# Editing a minibinder against an NYN domain-containing protein

The target is an NYN domain-containing protein.

Target sequence: MFYRDERLALFIDGSNLYAAAKSLGFDIDYKLLRQEFMRRGKLLRAFYYTALLENDDYSPIRPLVDWLHYNGFTMVTKPAKEFTDSQGRRKVKGNMDIELTVDAMEIASHVDHIVLFSGDGDFRPLVEALQRKGVRVSVCSTIRSQPPMIADELRRQADNFIELDELREVVGRPPREDRPSRATSEEELADEG

Starting binder sequence: DVDEKIKAMEASLEAVLKLPEDLRDEALQLYENPVDYYMEEGDLSEEQRKKLDEFEERIRKAR

Predicted complex (target, then binder):
């Protein structure tokens, strides 16, 4: 349940939410996601947490970070450690649970409602702590994937569960096949010279 | 300056394509929104529009 005058903040566990949407077969349009939650309450902050970070002054994702900041998101990143597994595949170690948790606890006195976009059961203690501070907590993930992305203990702790598949029509990108890519005339760029 | 932003996005894409698969795919899907933004908001030249179309196609093809 949302109240239009409540102070709302979004906390997005980037990799977890990406996996949930992918398992449901759609991509999230983050502009539409922000617009939907701006409609539901007074959206004060939207945080996106990911380990897509480099270790120097120049980030390969800086244009993306700048765009997100320009469009109402705060992208929170950290140095990711890469390793090679026994199969020769490149993997990344680390997550953003601690960073997200600290930020959520710090903003708790400034908001009425937090929407956590993650199904990770490790967040159950955060949800409980926020509730003890008088903050309502909604969790957005999915029970409809195989396996379900939402942990039972997290869903039971939350004040509200938002099924991601129910948001598809509002925040989902159109399927690629429904949008023919027509950039230029075929045949020929009339070239005389 | 739109030309500088497109150039920065193109350089970024080259680096993103070298990331481990899970991080790469997450970053690629996030780039869909900047492309849409510049397509809708700017007074684009034909050359700029063509570059953004090609960028979008590269993202879709890589995923």
């Amino acid at each position: 349940m949302f109240y239009r005058d409540e102070r709302l903040a979004l906390f997005i566990d980037g990799s977890n939410l990406y996996a949930a949407a992918k398992s449901l077969g759609f991509d999230i349009d983050y502009k539409l996601l922000r617009q939907e939650f701006m409609r539901r309450g007074k959206l004060l902050r939207a945080f996106y947490y990911t380990a897509l970070l480099e270790n120097d002054d120049y980030s390969p994702i800086r244009p993306l970070v700048d765009w997100l900041h320009y469009n109402g998101f705060t992208m929170v990143t950290k140095p990711a450690k890469e390793f090679t597994d026994s199969q020769g595949r490149r993997k990344v170690k680390g997550n953003m649970d601690i960073e997200l948790t600290v930020d959520a606890m710090e903003i708790a006195s400034h908001v009425d409602h937090i929407v956590l976009f993650s199904g990770d059961g490790d967040f159950r203690p955060l949800v409980e702590a926020l509730q003890r501070k008088g903050v309502r907590v909604s969790v957005c993930s999915t029970i409809r994937s195989q396996p379900p992305m939402i942990a039972d203990e997290l869903r039971r702790q939350a004040d509200n569960f938002i099924e991601l598949d129910e948001l598809r029509e509002v925040v989902g990108r159109p399927p690629r096949e429904d949008r023919p890519s027509r950039a230029t005339s075929e045949e020929e760029l009339a070239d005389e010279g | 300056d739109v030309d500088e932003k497109i150039k920065a996005m193109e350089a970024s894409l080259e680096a993103v394509l070298k990331l481990p698969e899970d991080l790469r795919d997450e970053a690629l899907q996030l780039y869909e929104n900047p492309v849409d933004y510049y397509m809708e908001e700017g007074d684009l030249s034909e050359e700029q529009r063509k570059k953004l179309d090609e960028f979008e196609e590269r993202i879709r093809k890589a995923r």

All the structures and binding outcomes that follow are computed predictions, and none has been measured.

## Trial 1: E32D

Binder E32, in helix 2, rests against target R173 and hydrogen-bonds to it through its own backbone. What happens when E32D keeps the charge but shortens the side chain?

Predicted binding is weaker, so the starting sequence remains the working design. The aspartate forms a salt bridge with target R173, but it also sits close to the negative charge of target D27. That repulsion may cost more than the salt bridge returns.

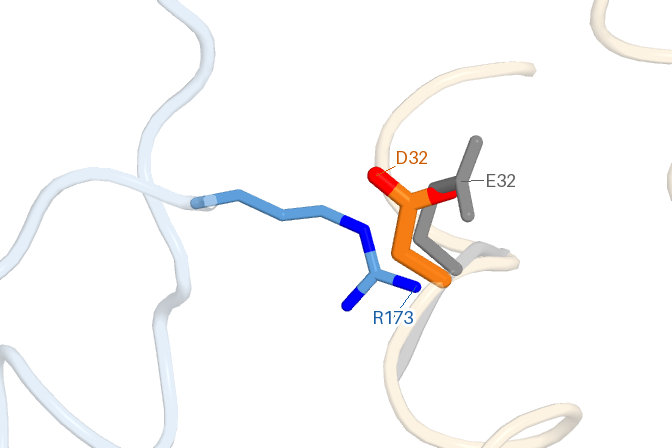
Binder edit E32D beside target R173, with the old side chain in gray, the new one in orange and the target in blue. Dashes in these pictures mark polar contacts in a single prediction; only those that persist from model to model count as bonds in the text.

## Trial 2: L30M

In the same helix, binder L30 nestles against target Y30, Y48 and L64. How does this hydrophobic patch take to L30M, with its longer, more flexible chain?

The edit weakens predicted binding and is dropped. Methionine keeps target Y48 and L64 and reaches L68, but lets go of Y30. Branched leucine probably fits the patch more closely and gives up less freedom of movement in doing so.

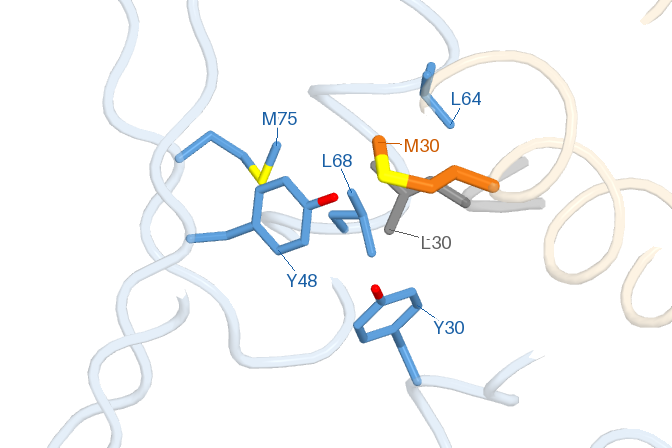
Binder edit L30M among target Y30, Y48, L64, L68 and M75.

## Trial 3: N33F

Binder N33, also in helix 2, hydrogen-bonds to target D29 and the backbone of target Y30, and touches target W67. What comes of trading its amide for an aromatic ring in N33F?

Binding is predicted to be weaker, and asparagine stays. The ring meets target Y30, K31, W67, L68 and F73, but cannot make the amide's hydrogen bonds. The broader contact likely fails to pay for covering polar groups that now lack a partner.

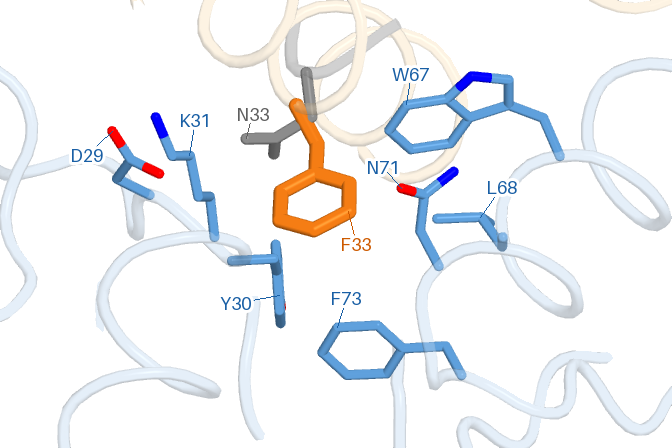
Binder edit N33F with target D29, Y30, K31, W67, L68 and F73.

## Trial 4: A15Y

Over in helix 1, the methyl group of binder A15 touches target P60. What does a much larger side chain, A15Y, do here?

Predicted binding is stronger, and A15Y enters the working design. Tyrosine lies against target P60 and I61 and hydrogen-bonds to the backbone of target L52 and E54. It seems to suit this loop by offering a ring to the nonpolar side chains and a hydroxyl to the main chain. Contacts also appear elsewhere, including a hydrogen bond from binder E26 to target S15.

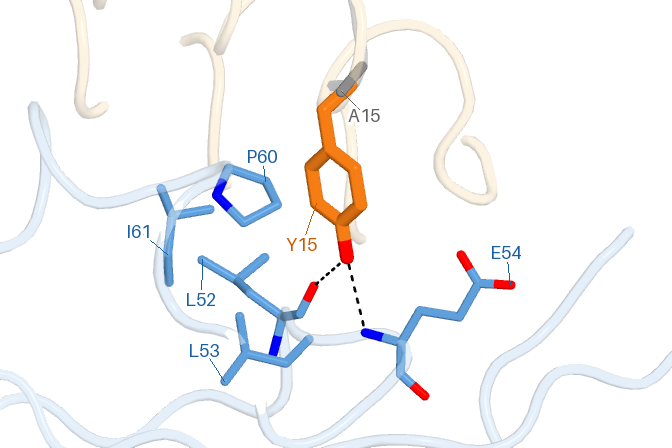
Binder edit A15Y beside target L52, L53, E54, P60 and I61.

## Trial 5: S12E

About a turn earlier in helix 1, binder S12 hydrogen-bonds to the backbone of target P60 and touches target P63. How does the longer, charged side chain of S12E fare?

Predicted binding becomes far weaker, so serine is kept. Glutamate contacts target R62 and P63, and bonds to the backbone of target L64 in place of P60. Binder Y15 also loses its hydrogen bond to target L52. A plausible reading is that small serine lets helix 1 sit snugly against the loop, whereas glutamate disturbs the fit.

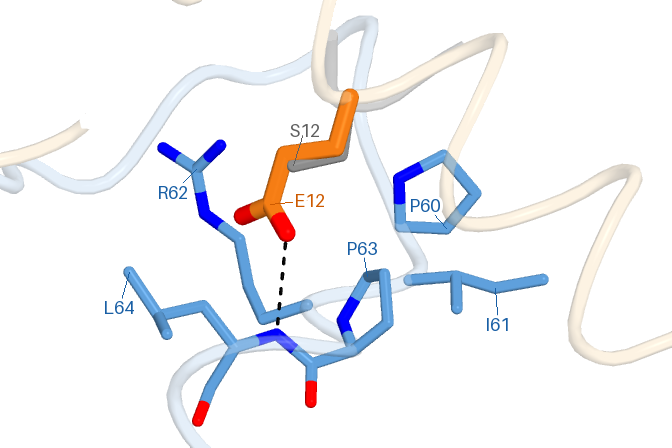
Binder edit S12E along target P60, I61, R62, P63 and L64.

## Trial 6: I59E

Binder I59, in helix 3, has no lasting contact with the target. What should we expect when I59E puts a charge there?

The result is far weaker predicted binding, and the edit is discarded. Glutamate does form a salt bridge with target R176, while hydrogen bonds from binder E26 to target S15 and from binder N33 to target D29 disappear. Isoleucine may help hold the binder's own helices together, a job that a charged side chain would do poorly.

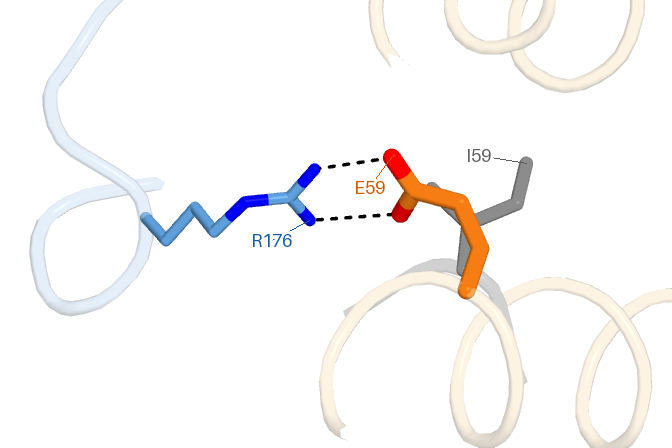
Binder edit I59E with target R176.

## Trial 7: R63N

At the binder's C-terminus, R63 hydrogen-bonds to target Y18 and forms a salt bridge with target D27. Does it matter if R63N makes this residue short and neutral?

It does: predicted binding weakens, and the working design keeps arginine. Asparagine makes neither interaction and only grazes target R176. Arginine's length and positive charge are probably what let this end of the chain engage target Y18 and D27.

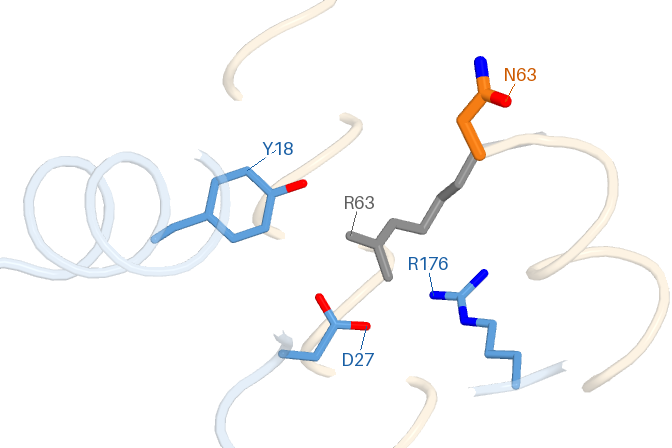
Binder edit R63N with target Y18, D27 and R176.

## Trial 8: Y31H

Back in helix 2, binder Y31 leans on target P63 and L64. What follows when Y31H supplies a smaller, more polar ring?

Weaker binding is predicted, so tyrosine remains. Histidine retains just a faint contact with target L64, and several hydrogen bonds shift along the helix. The larger ring likely covers this nonpolar surface more fully.

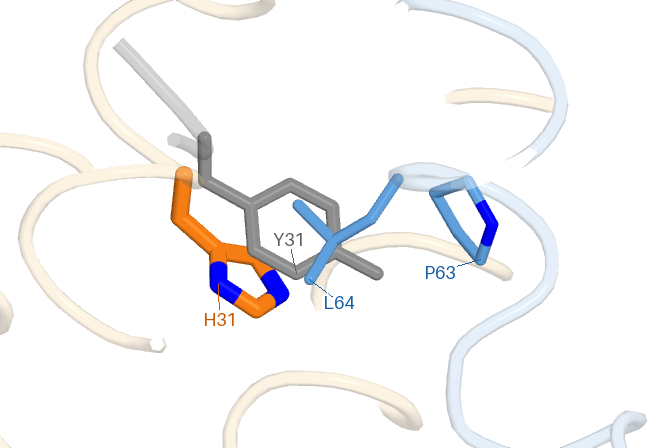
Binder edit Y31H beside target P63 and L64.

## Trial 9: K18R

Binder K18, in helix 1, uses its backbone to hydrogen-bond to target R90. What is the effect of K18R, which swaps one positive side chain for another?

Predicted binding is essentially unchanged, and the working design stays as it is. Arginine makes the same bond to target R90. Because that bond comes from the main chain, the choice between these side chains probably matters little.

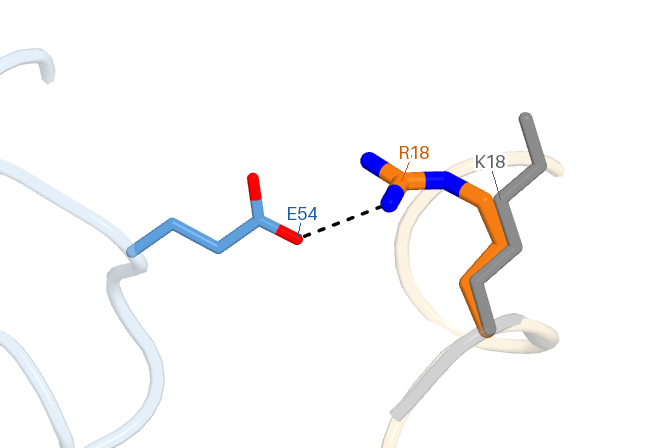
Binder edit K18R with target E54.

## Trial 10: D36E

In the working design, binder D36 of helix 2 forms salt bridges with target R173, R179 and R182. What does the extra reach of D36E change?

Binding is predicted to be about the same, and aspartate is retained. Glutamate keeps the bridge to target R173, loses the others and lies near the like-charged target D29. The contacts alone would suggest a loss, so perhaps the bridges to the other arginines contribute little.

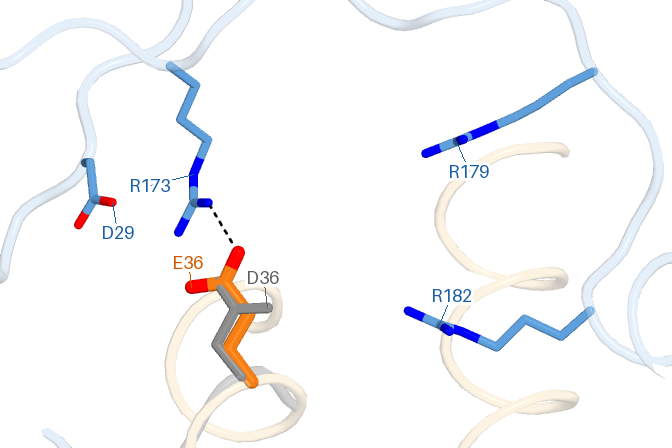
Binder edit D36E among target D29, R173, R179 and R182.

## Trial 11: I59Y

Consider again binder I59 in helix 3, which makes no consistent contact with the target. How does an uncharged aromatic replacement, I59Y, behave?

Predicted binding is far weaker, and isoleucine stays. Tyrosine finds no stable partner on the target either, yet contacts shift elsewhere, with binder Y15 losing its hydrogen bond to target L52. Since both glutamate and tyrosine do badly, the position may need isoleucine's compact hydrophobic shape to support the fold, though the interface contacts cannot establish this.

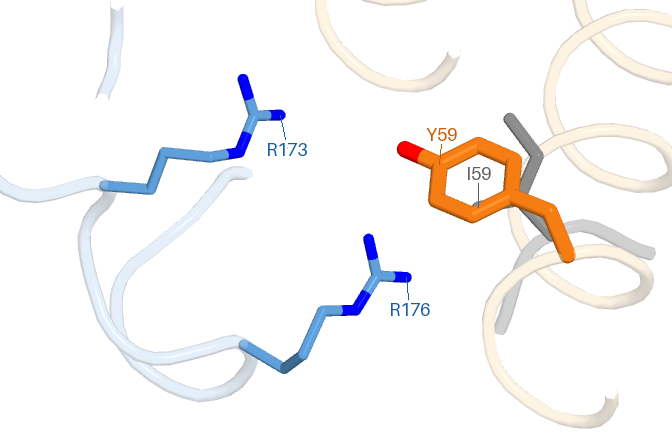
Binder edit I59Y with target R173 and R176.

## Trial 12: R49N

Binder R49, earlier in helix 3, also lacks a persistent target contact in the working design. What happens when R49N shortens it and removes its charge?

The variant has far weaker predicted binding and is set aside. It cannot be placed reliably on the target, so there are no new contacts to interpret. Lost charge could be responsible, as could asparagine's low tendency to form a helix.

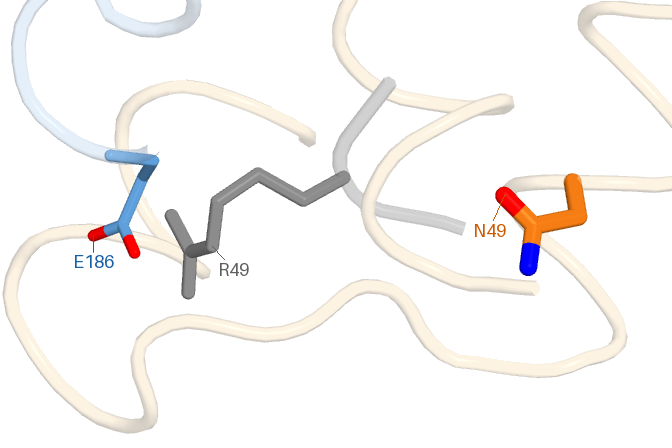
Binder edit R49N, laid onto the working design's pose, with target E186.

## Trial 13: R49L

Leucine is also uncharged, but it sits comfortably in helices. With no regular target contact at binder R49 to replace, where does R49L lead?

Again predicted binding is far weaker, and arginine is kept. This variant's position on the target is just as uncertain, so helix preference alone is an unlikely explanation. Arginine's charge or length may support the binder's fold or its attraction to the target, but the contacts leave the cause open.

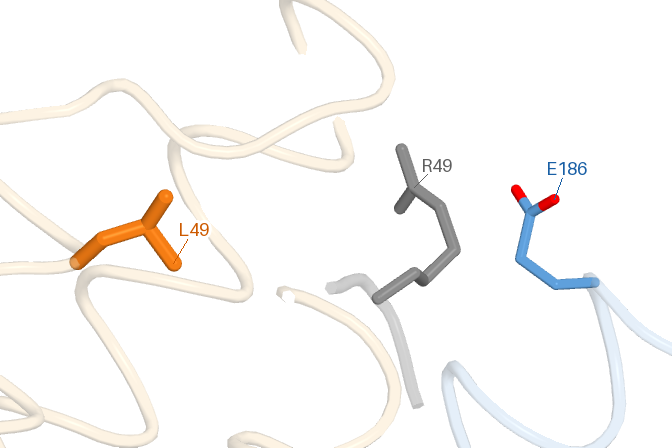
Binder edit R49L, laid onto the working design's pose, with target E186.

## Trial 14: Y15L

Binder Y15, in helix 1, covers target P60 and I61 and hydrogen-bonds to the backbone of target L52 and E54. How does the purely hydrophobic Y15L compare?

Predicted binding comes out weaker, leaving tyrosine in place. Leucine touches target Y58 and P60, but loses I61 and the hydrogen bonds. As tyrosine outperforms both alanine and leucine, its advantage likely lies in combining a long ring with a polar tip.

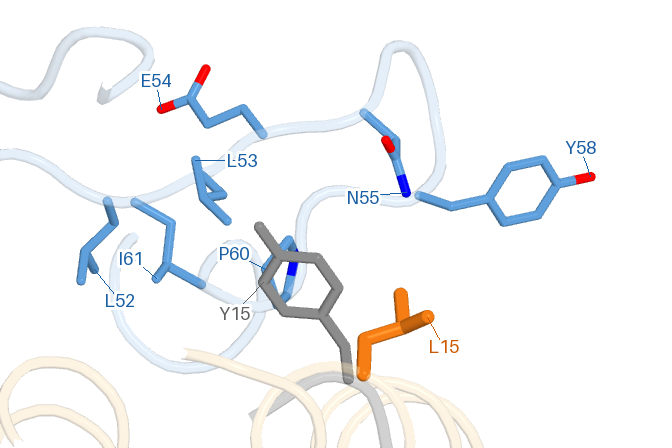
Binder edit Y15L beside target L52, E54, Y58, P60 and I61.

## Trial 15: E32L

In the working design, binder E32 of helix 2 rests against target R173 and forms salt bridges with target R176 and R179. What happens when E32L replaces the acid with a hydrophobic side chain?

Predicted binding is far stronger, and E32L joins the working design. Leucine lies against target D27 and R173. Nearby, binder Y31 and N33 gain hydrogen bonds to the backbone of target L64 and I28, respectively. Aspartate did worse than glutamate here, so an acid may be uncomfortable near target D27, whereas leucine can fill the space without repulsion.

Some hydrogen bonds are lost, including those from binder E26 to the side chain of target S15 and from binder N33 to target D29. Their disappearance in earlier trials is therefore unlikely to explain those setbacks by itself.

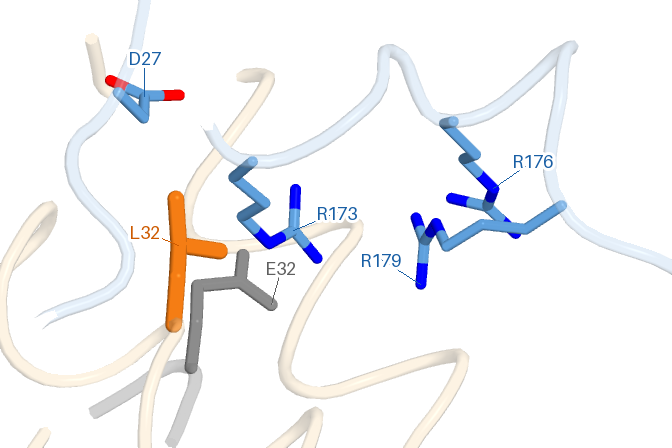
Binder edit E32L among target D27, R173, R176 and R179.

## What this target wants from a binder

The best design overall carries A15Y and E32L. Its interface is modelled with confidence, and its predicted binding is far stronger than that of the starting design.

Final binder sequence: DVDEKIKAMEASLEYVLKLPEDLRDEALQLYLNPVDYYMEEGDLSEEQRKKLDEFEERIRKAR

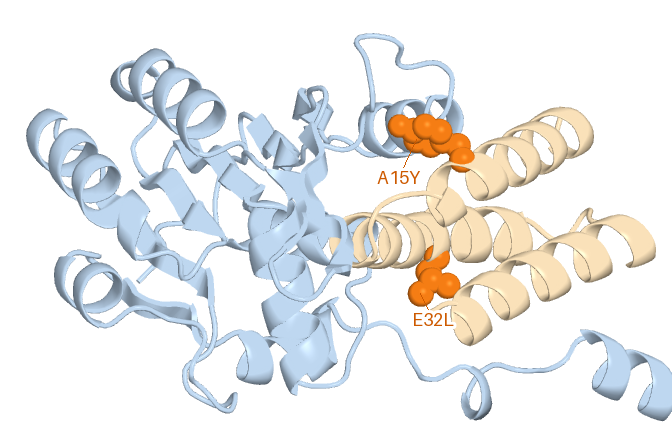
The final complex, with the target in pale blue, the binder in pale orange and the changed binder side chains, Y15 and L32, as orange spheres.

Binder helix 2 carries much of the interface. There the predictions favor leucine at 30 and tyrosine at 31 for the nonpolar surface around target L64, leucine at 32 beside target D27 and R173, and asparagine at 33 for hydrogen bonds to the target's backbone. Either acid serves at 36. Binder E26 bonds to target Y48 and T50, and binder P34 and Y37 meet target W67, although no trial tests these positions.

On binder helix 1, the predictions favor a small serine at 12 and a tyrosine at 15, both bonding to the backbone of the target loop that includes P60, while 18 accepts lysine or arginine. Toward the binder's other end, they favor arginine at 63 to pair with target D27, along with isoleucine at 59 and arginine at 49, which in the final model forms a salt bridge with target E186.

The predictions argue against an acid at binder position 12, 32 or 59, and against exchanging the hydrogen-bonding side chains at 15 and 33 for purely hydrophobic ones. They also caution against assuming that a new salt bridge is a gain, or that a residue without a target contact is free to change.